Student: What is the target, and where is its site?

Tutor: It is a polyketide cyclase from Halobacteria, possibly just one domain. The site is a helical stretch with neighbouring loops and strands.

Student: Here is the target sequence: MREVTVSRTIDVSPATLQKRLDPATIIEAEGSFTVVDIDEDETTGATTVVASGPGMQLPLEFEEREDAIYYTQAGEQGPFSHMETWLEFESMAERMQGQDQQQGRQQDPQQQHSQTHLTLRSAVSLAAPLPFGDRIAAWKRKGELQRALETFAEELE

And the starting nanobody: QVQLVESGGGLVQAGGSLKVSCAASGRTFSRFAVAWFRQAPGKEREFVSGILSDGDTEYADSVKGRFTISRDNTKNTVSLQMDSLKPEDTAVYYCAAVSYDSPGSVFGGLYDYWGQGTQVTVSS

Structure prediction before any mutation:
Amino acid sequence: MREVTVSRTIDVSPATLQKRLDPATIIEAEGSFTVVDIDEDETTGATTVVASGPGMQLPLEFEEREDAIYYTQAGEQGPFSHMETWLEFESMAERMQGQDQQQGRQQDPQQQHSQTHLTLRSAVSLAAPLPFGDRIAAWKRKGELQRALETFAEELE
Amino acid sequence: QVQLVESGGGLVQAGGSLKVSCAASGRTFSRFAVAWFRQAPGKEREFVSGILSDGDTEYADSVKGRFTISRDNTKNTVSLQMDSLKPEDTAVYYCAAVSYDSPGSVFGGLYDYWGQGTQVTVSS
């Protein structure tokens, strides 16, 4: 199992950004799968998504958490033996409190509260027996997450 | 559309060296993962070595310490330097590639592109 992490500043507050990022928006921004079915369990509030890609389907289960969104491959009938992903939302104001500020220009404090440091983390292993495959999968996963961040910045700010 | 072409195969005596190269047409390799596979007569195709766009590498145990994979983005090539060659290294060597930016076909166990192969023969 291999883990990848990417991050980007998005010019919208954490609460607003998390509300705008529904499961279909997230998955389609990654650029590999198209959402073909969404089902929300009224009892648990969990959302199940079926995404379709090249010769395969990817069933996913989404959970919304405080300042985070989590999803994983549902069951064993997909391209991964293991896959989980976290979207973690932190205001730029909170992030700057944990770091010394650099010399030079500082951002407006009000803008820091209206900006999100969005971190995407994913851990993956392939189901298919492909030599070198887990390294390629993690590397490709990083590309998917980077495309998603670029799309979020272009479309949700 | 990407076409992969291997070159540099040939006949070499055991203990000798050979360099095979994979060149791409149509696009740069700078955002590709590239792997070398080989297939001897009567055997299944097997992984030899791979390199990611960031330079991270992997080798099959049978070739570690003898083979070196490298990338040259200015020449748009990936090469496999093969030293201390043994008769059991005799095979057709194929390069295969996956684009960083393409859809996730690799998650289904498929490389996006394959070359036609180059023959390496190691005599006793």
């Amino acid at each position: 199992m291999r883990e990848v992490t990417v991050s980007r500043t998005i010019d919208v507050s954490p609460a607003t950004l998390q509300k705008r990022l529904d499961p279909a928006t997230i998955i389609e921004a990654e650029g590999s799968f198209t959402v073909v079915d969404i089902d929300e369990d009224e009892t648990t509030g969990a959302t199940t998504v079926v995404a379709s890609g090249p010769g395969m389907q990817l069933p996913l289960e989404f959970e919304e958490r405080e300042d985070a969104i989590y999803y994983t491959q549902a069951g064993e009938q997909g391209p991964f033996s293991h896959m989980e992903t976290w979207l973690e939302f932190e205001s730029m104001a909170e992030r700057m409190q944990g770091q010394d500020q650099q010399q030079g220009r500082q951002q407006d404090p009000q803008q820091q509260h209206s900006q999100t440091h969005l971190t995407l983390r994913s851990a993956v292993s392939l189901a298919a027996p492909l030599p070198f495959g887990d390294r390629i999968a993690a590397w490709k996963r990083k590309g998917e997450l980077q495309r998603a961040l670029e799309t979020f910045a272009e479309e949700l700010e | 559309q990407v076409q992969l072409v291997e070159s540099g195969g040939g006949l070499v005596q055991a203990g000798g060296s050979l360099k095979v190269s994979c060149a791409a047409s149509g696009r740069t390799f700078s955002r590709f993962a590239v792997a070398w596979f080989r297939q001897a007569p009567g055997k299944e195709r097997e992984f030899v070595s791979g390199i990611l766009s960031d330079g991270d590498t992997e080798y099959a145990d049978s070739v570690k310490g003898r083979f070196t994979i490298s990338r040259d983005n200015t020449k748009n090539t990936v090469s496999l330097q093969m030293d201390s060659l043994k008769p059991e290294d005799t095979a057709v060597y194929y390069c295969a590639a996956v684009s960083y930016d393409s859809p996730g076909s690799v998650f289904g166990g498929l490389y996006d592109y394959w070359g036609q192969g180059t023959q390496v023969t190691v005599s006793s």

Tutor: Numbering runs sequentially along each chain, without an antibody scheme. Every structure and binding change here is computed by a model, not measured. Swaps are always in the nanobody, and each variant is compared with the incumbent, the best design so far.

Student: What do S53P in CDR2 and D101R in CDR3 do?

Tutor: The variant ranks worse. Proline still touches target W139 but cannot make serine's hydrogen bond to it. D101 lay loosely beside the target's K140 and R147, whose positive charges may repel arginine, which finds no lasting contact.

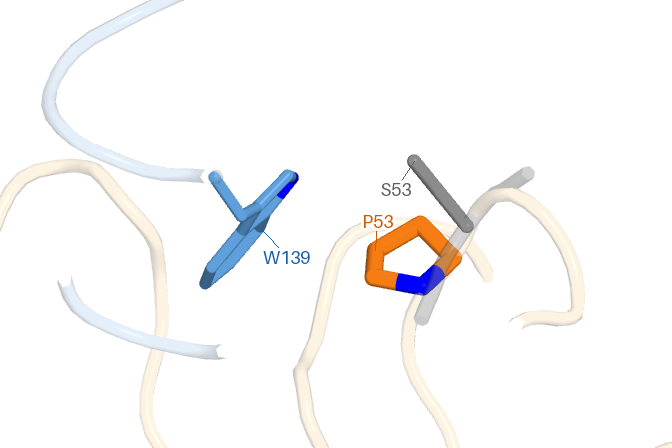
S53P beside target W139, with the old side chain gray, the new one orange and target residues blue. In every panel, a dashed line is a polar contact in that particular model; some don't hold up in repeat predictions, and the text doesn't count them.

Student: And R31T in CDR1 with Y111F in CDR3?

Tutor: The modelled interaction gets weaker. Position 31 only grazes target W139 either way. Phenylalanine keeps tyrosine's contact with target I136 but loses L130, and binder S99 drops its backbone hydrogen bond to target K140. Either swap could be responsible.

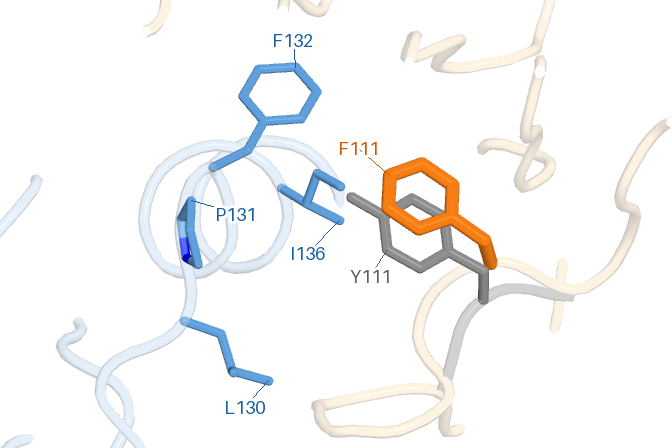
Y111F with target L130, P131, F132 and I136.

Student: What about S53G and T57I, both in CDR2?

Tutor: They rank about level with the incumbent, which stays. Glycine gives up the hydrogen bond to target W139, so that bond seems dispensable. Isoleucine retains the bond to target R135, which uses the backbone and needs no particular side chain.

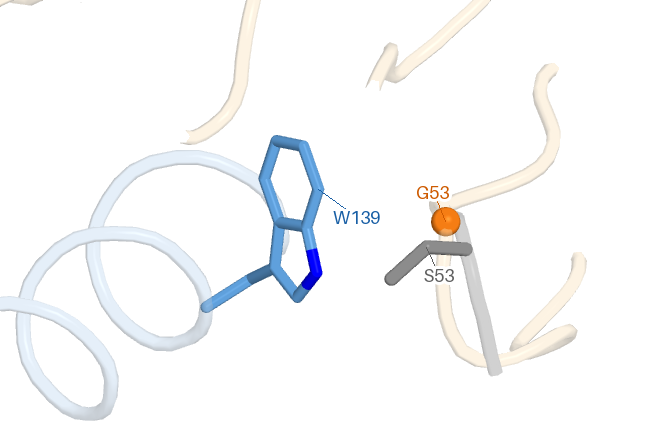
S53G next to target W139.

Student: How does L52S in CDR2 fare with F107E in CDR3?

Tutor: It is a far poorer predicted binder, and cannot be placed reliably on the target. Previously, L52 rested against target F132, R135, I136 and W139, while F107 filled a pocket including target F33, P79 and F80. Putting polar groups at both greasy spots probably sacrifices too much buried surface.

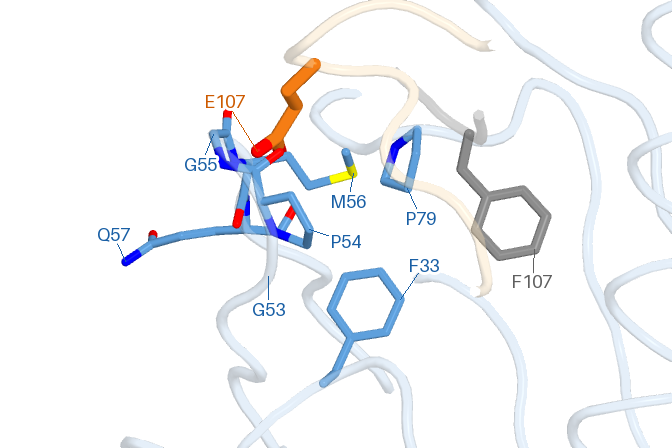
F107E laid onto the earlier design's pose, near target F33, P54, M56 and P79.

Student: What happens with Y100Q and S102A in CDR3?

Tutor: Predicted affinity increases, making this the incumbent. Glutamine gives up tyrosine's hydrogen bonds to target G143, Q146 and R147, but bonds to the backbone of W139. Alanine keeps only the backbone bond to target K140. Nearby, binder D101 gains a salt bridge with target R147, and binder S105 a hydrogen bond to K140. The loop may settle better, though neither swap can be credited alone.

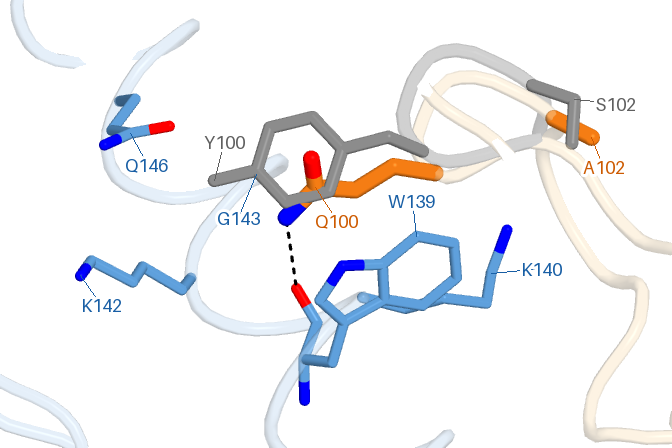
Y100Q and S102A with target W139, K140, G143 and Q146.

Student: With those carried forward, what of S53N in CDR2 and P103A in CDR3?

Tutor: That variant scores far below the incumbent. Asparagine still bonds to target W139 and alanine still touches target S32, so their own contacts don't explain it. Binder L52 does lose target R135 and I136, and removing proline may loosen CDR3.

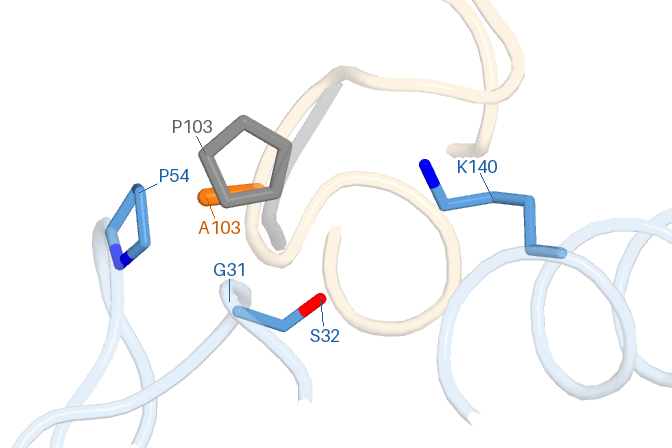
P103A among target G31, S32, P54 and K140.

Student: And D56Q in CDR2 with Q100E?

Tutor: Predicted affinity decreases. Neutral glutamine cannot maintain the salt bridge from D56 to target R135. Glutamate at 100 lacks the amide hydrogen that Q100 could donate to the backbone of target W139, and that bond disappears. The pose also shifts, making the cause harder to assign.

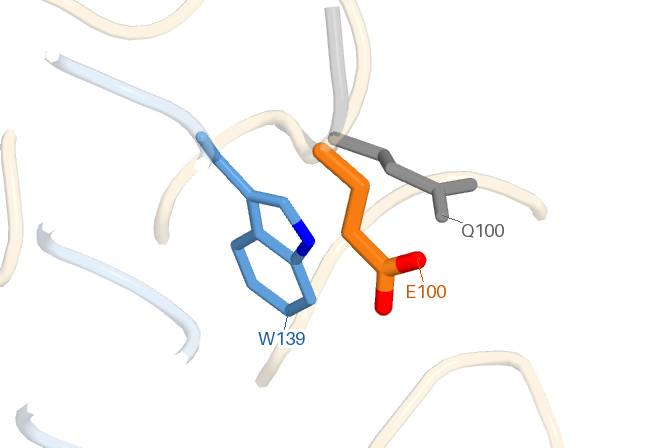
Q100E by target W139, with the old binder laid onto the new pose.

Student: What comes of I51V in CDR2 and F107Y?

Tutor: The ranking is essentially unchanged, so neither is kept. Position 51 remains marginal to target F132. Tyrosine occupies the pocket at target F33, P79 and F80 and adds a hydrogen bond to E144, but binder S105 and L110 lose contacts, perhaps cancelling any benefit.

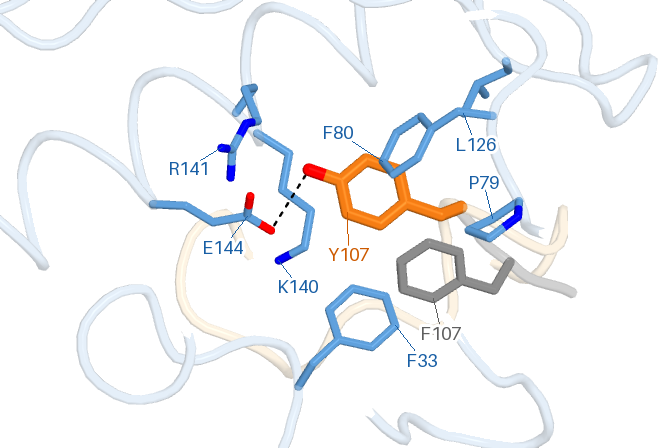
F107Y among target F33, P79, F80, L126 and E144.

Student: How about V34M in CDR1 and V98L in CDR3?

Tutor: The modelled interaction gets much weaker. Methionine loses valine's faint contact with target F132, while leucine touches target I136 just as V98 did. Binder A33 loses I136, and binder E58 its packing against target R135. The larger side chains may crowd the bases of the loops.

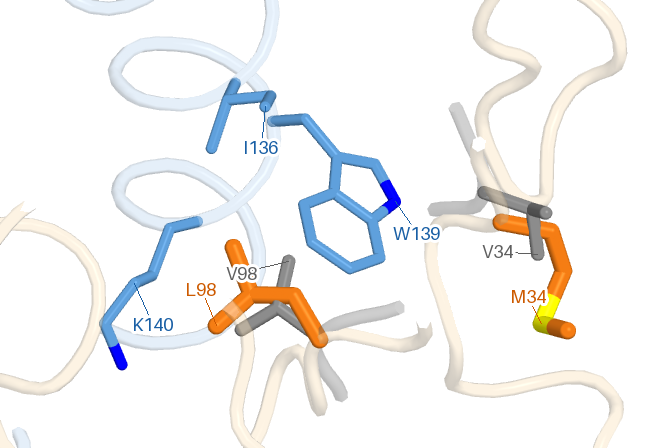
V98L and V34M with target I136, W139 and K140.

Student: What do G50E and E58W do in CDR2?

Tutor: Together they rank far worse. E50 forms a salt bridge with target R135, where glycine only brushed F132. Tryptophan still lies against both target residues but forfeits the salt bridge and hydrogen bond of E58. Binder L52 loses target F132 and I136, and framework F47 loses target P131, so added bulk plausibly disrupts this hydrophobic patch.

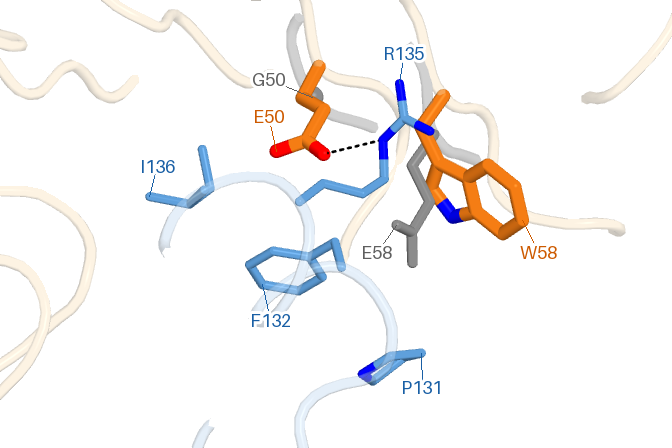
E58W and G50E with target P131, F132, R135 and I136.

Student: And F32Q in CDR1 with T57V?

Tutor: This is a poorer predicted binder. Position 32 hardly meets target W139 with either residue, and position 57 actually regains its backbone bond to target R135. The cost may be indirect, since binder A33 loses target I136 and binder L110 loses target L130.

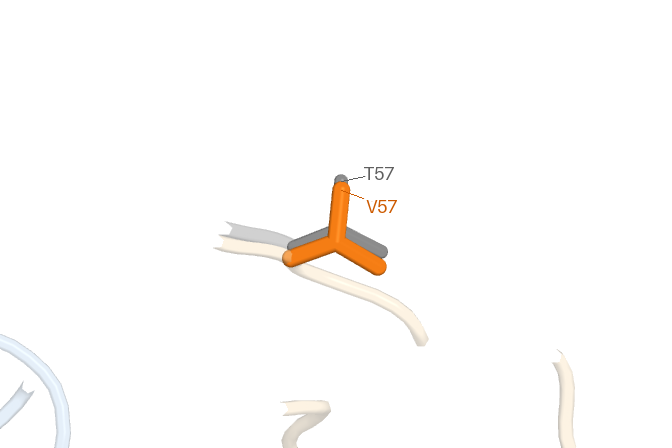
T57V, with no target residue near enough to draw.

Student: What about D101E and G104W in CDR3?

Tutor: The variant scores above the incumbent and replaces it. Glycine merely skimmed target S32 and P54. Tryptophan enters the pocket of target F33, M56, P79 and F80, reaches A137, K140 and R141, and hydrogen-bonds to E144, while binder F107 gives way. E101 loses the salt bridge to target R147. Filling the pocket is the likelier source of the gain, though the swaps aren't tested separately.

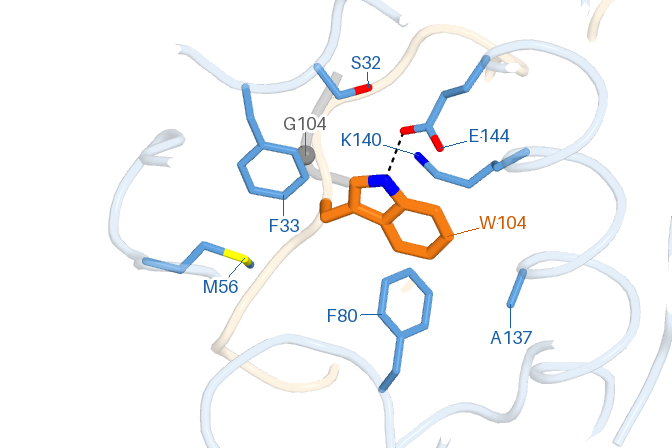
G104W among target F33, M56, F80, A137, K140 and E144.

Student: On that background, how do F32L and Y111F fare?

Tutor: Predicted affinity holds about steady, and the incumbent stays. Leucine is as peripheral to target W139 as phenylalanine was. F111 keeps target I136 and adds F132, while binder A33 loses I136, which looks like an even trade.

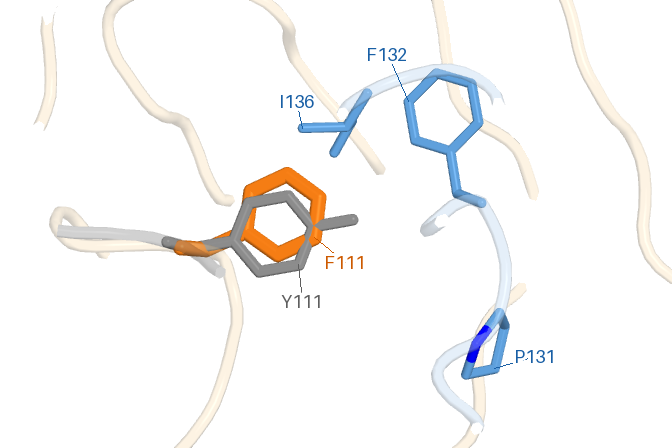
Y111F beside target P131, F132 and I136.

Student: And R31K with L52M?

Tutor: The pair ranks far worse. Position 31 stays marginal, and methionine meets target F132, R135, I136 and W139 just as leucine did. Binder E58 loses its hydrogen bond to the F132 backbone, and binder W104 loses target R141. That hardly explains so large a drop, though branched leucine may fit better than flexible methionine.

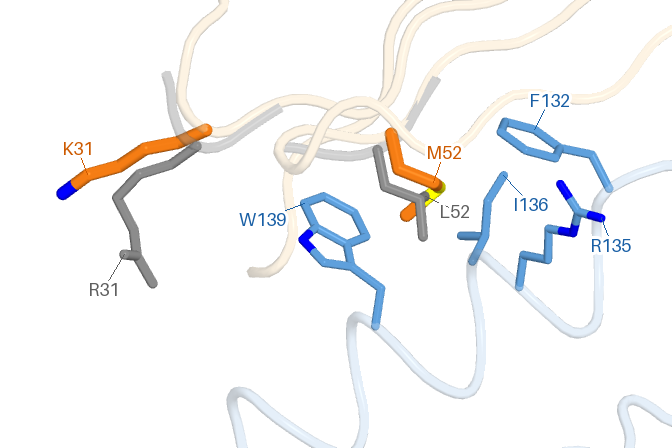
L52M and R31K with target F132, R135, I136 and W139.

Student: What do V106I and Y111A do in CDR3?

Tutor: They weaken the modelled interaction. V106 touched target M56 and Y111 touched target I136, and neither replacement holds a stable contact. Binder A33 and L52 also lose I136, suggesting that the cover over this hydrophobic residue loosens.

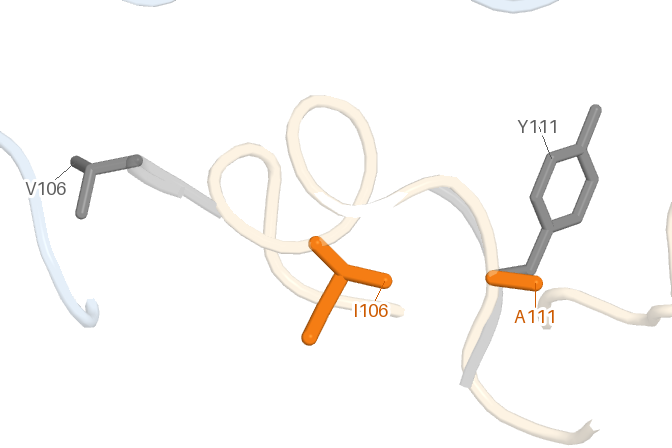
V106I and Y111A, with the old binder laid onto the new pose and no target residue close enough to show.

Student: Which design is best overall?

Tutor: The one carrying Y100Q, D101E, S102A and G104W, all in CDR3. It ranks far better than the start, and its interface is predicted with confidence.

Its sequence is: QVQLVESGGGLVQAGGSLKVSCAASGRTFSRFAVAWFRQAPGKEREFVSGILSDGDTEYADSVKGRFTISRDNTKNTVSLQMDSLKPEDTAVYYCAAVSQEAPWSVFGGLYDYWGQGTQVTVSS

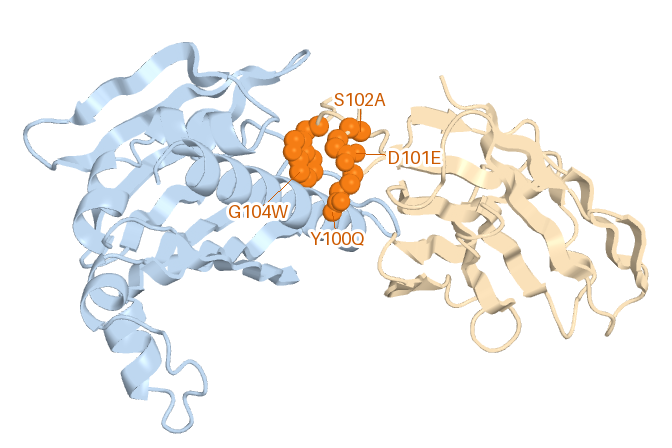
The final complex, with the target pale blue, the binder pale orange and side chains that differ from the start as orange spheres.

Student: So what does this target want from a binder?

Tutor: The predictions favor a large aromatic in the pocket of target F33, M56, P79 and F80, ideally tryptophan at binder 104, with a hydrogen bond to target E144. They also favor close hydrophobic cover over target F132, I136 and W139, supplied by binder L52 with A33, F47, V98, L110 and Y111.

Around that, the favored design has acidic binder D56 and E58 paired with target R135, an amide at binder 100 bonding to the backbone of target W139, and alanine at binder 102, whose backbone meets target K140.

The predictions argue against making the hydrophobic anchors polar, adding bulk at binder 34, 50, 58 or 98, and replacing binder L52 or P103. Since the swaps come in pairs, these cautions remain inferences for any single position.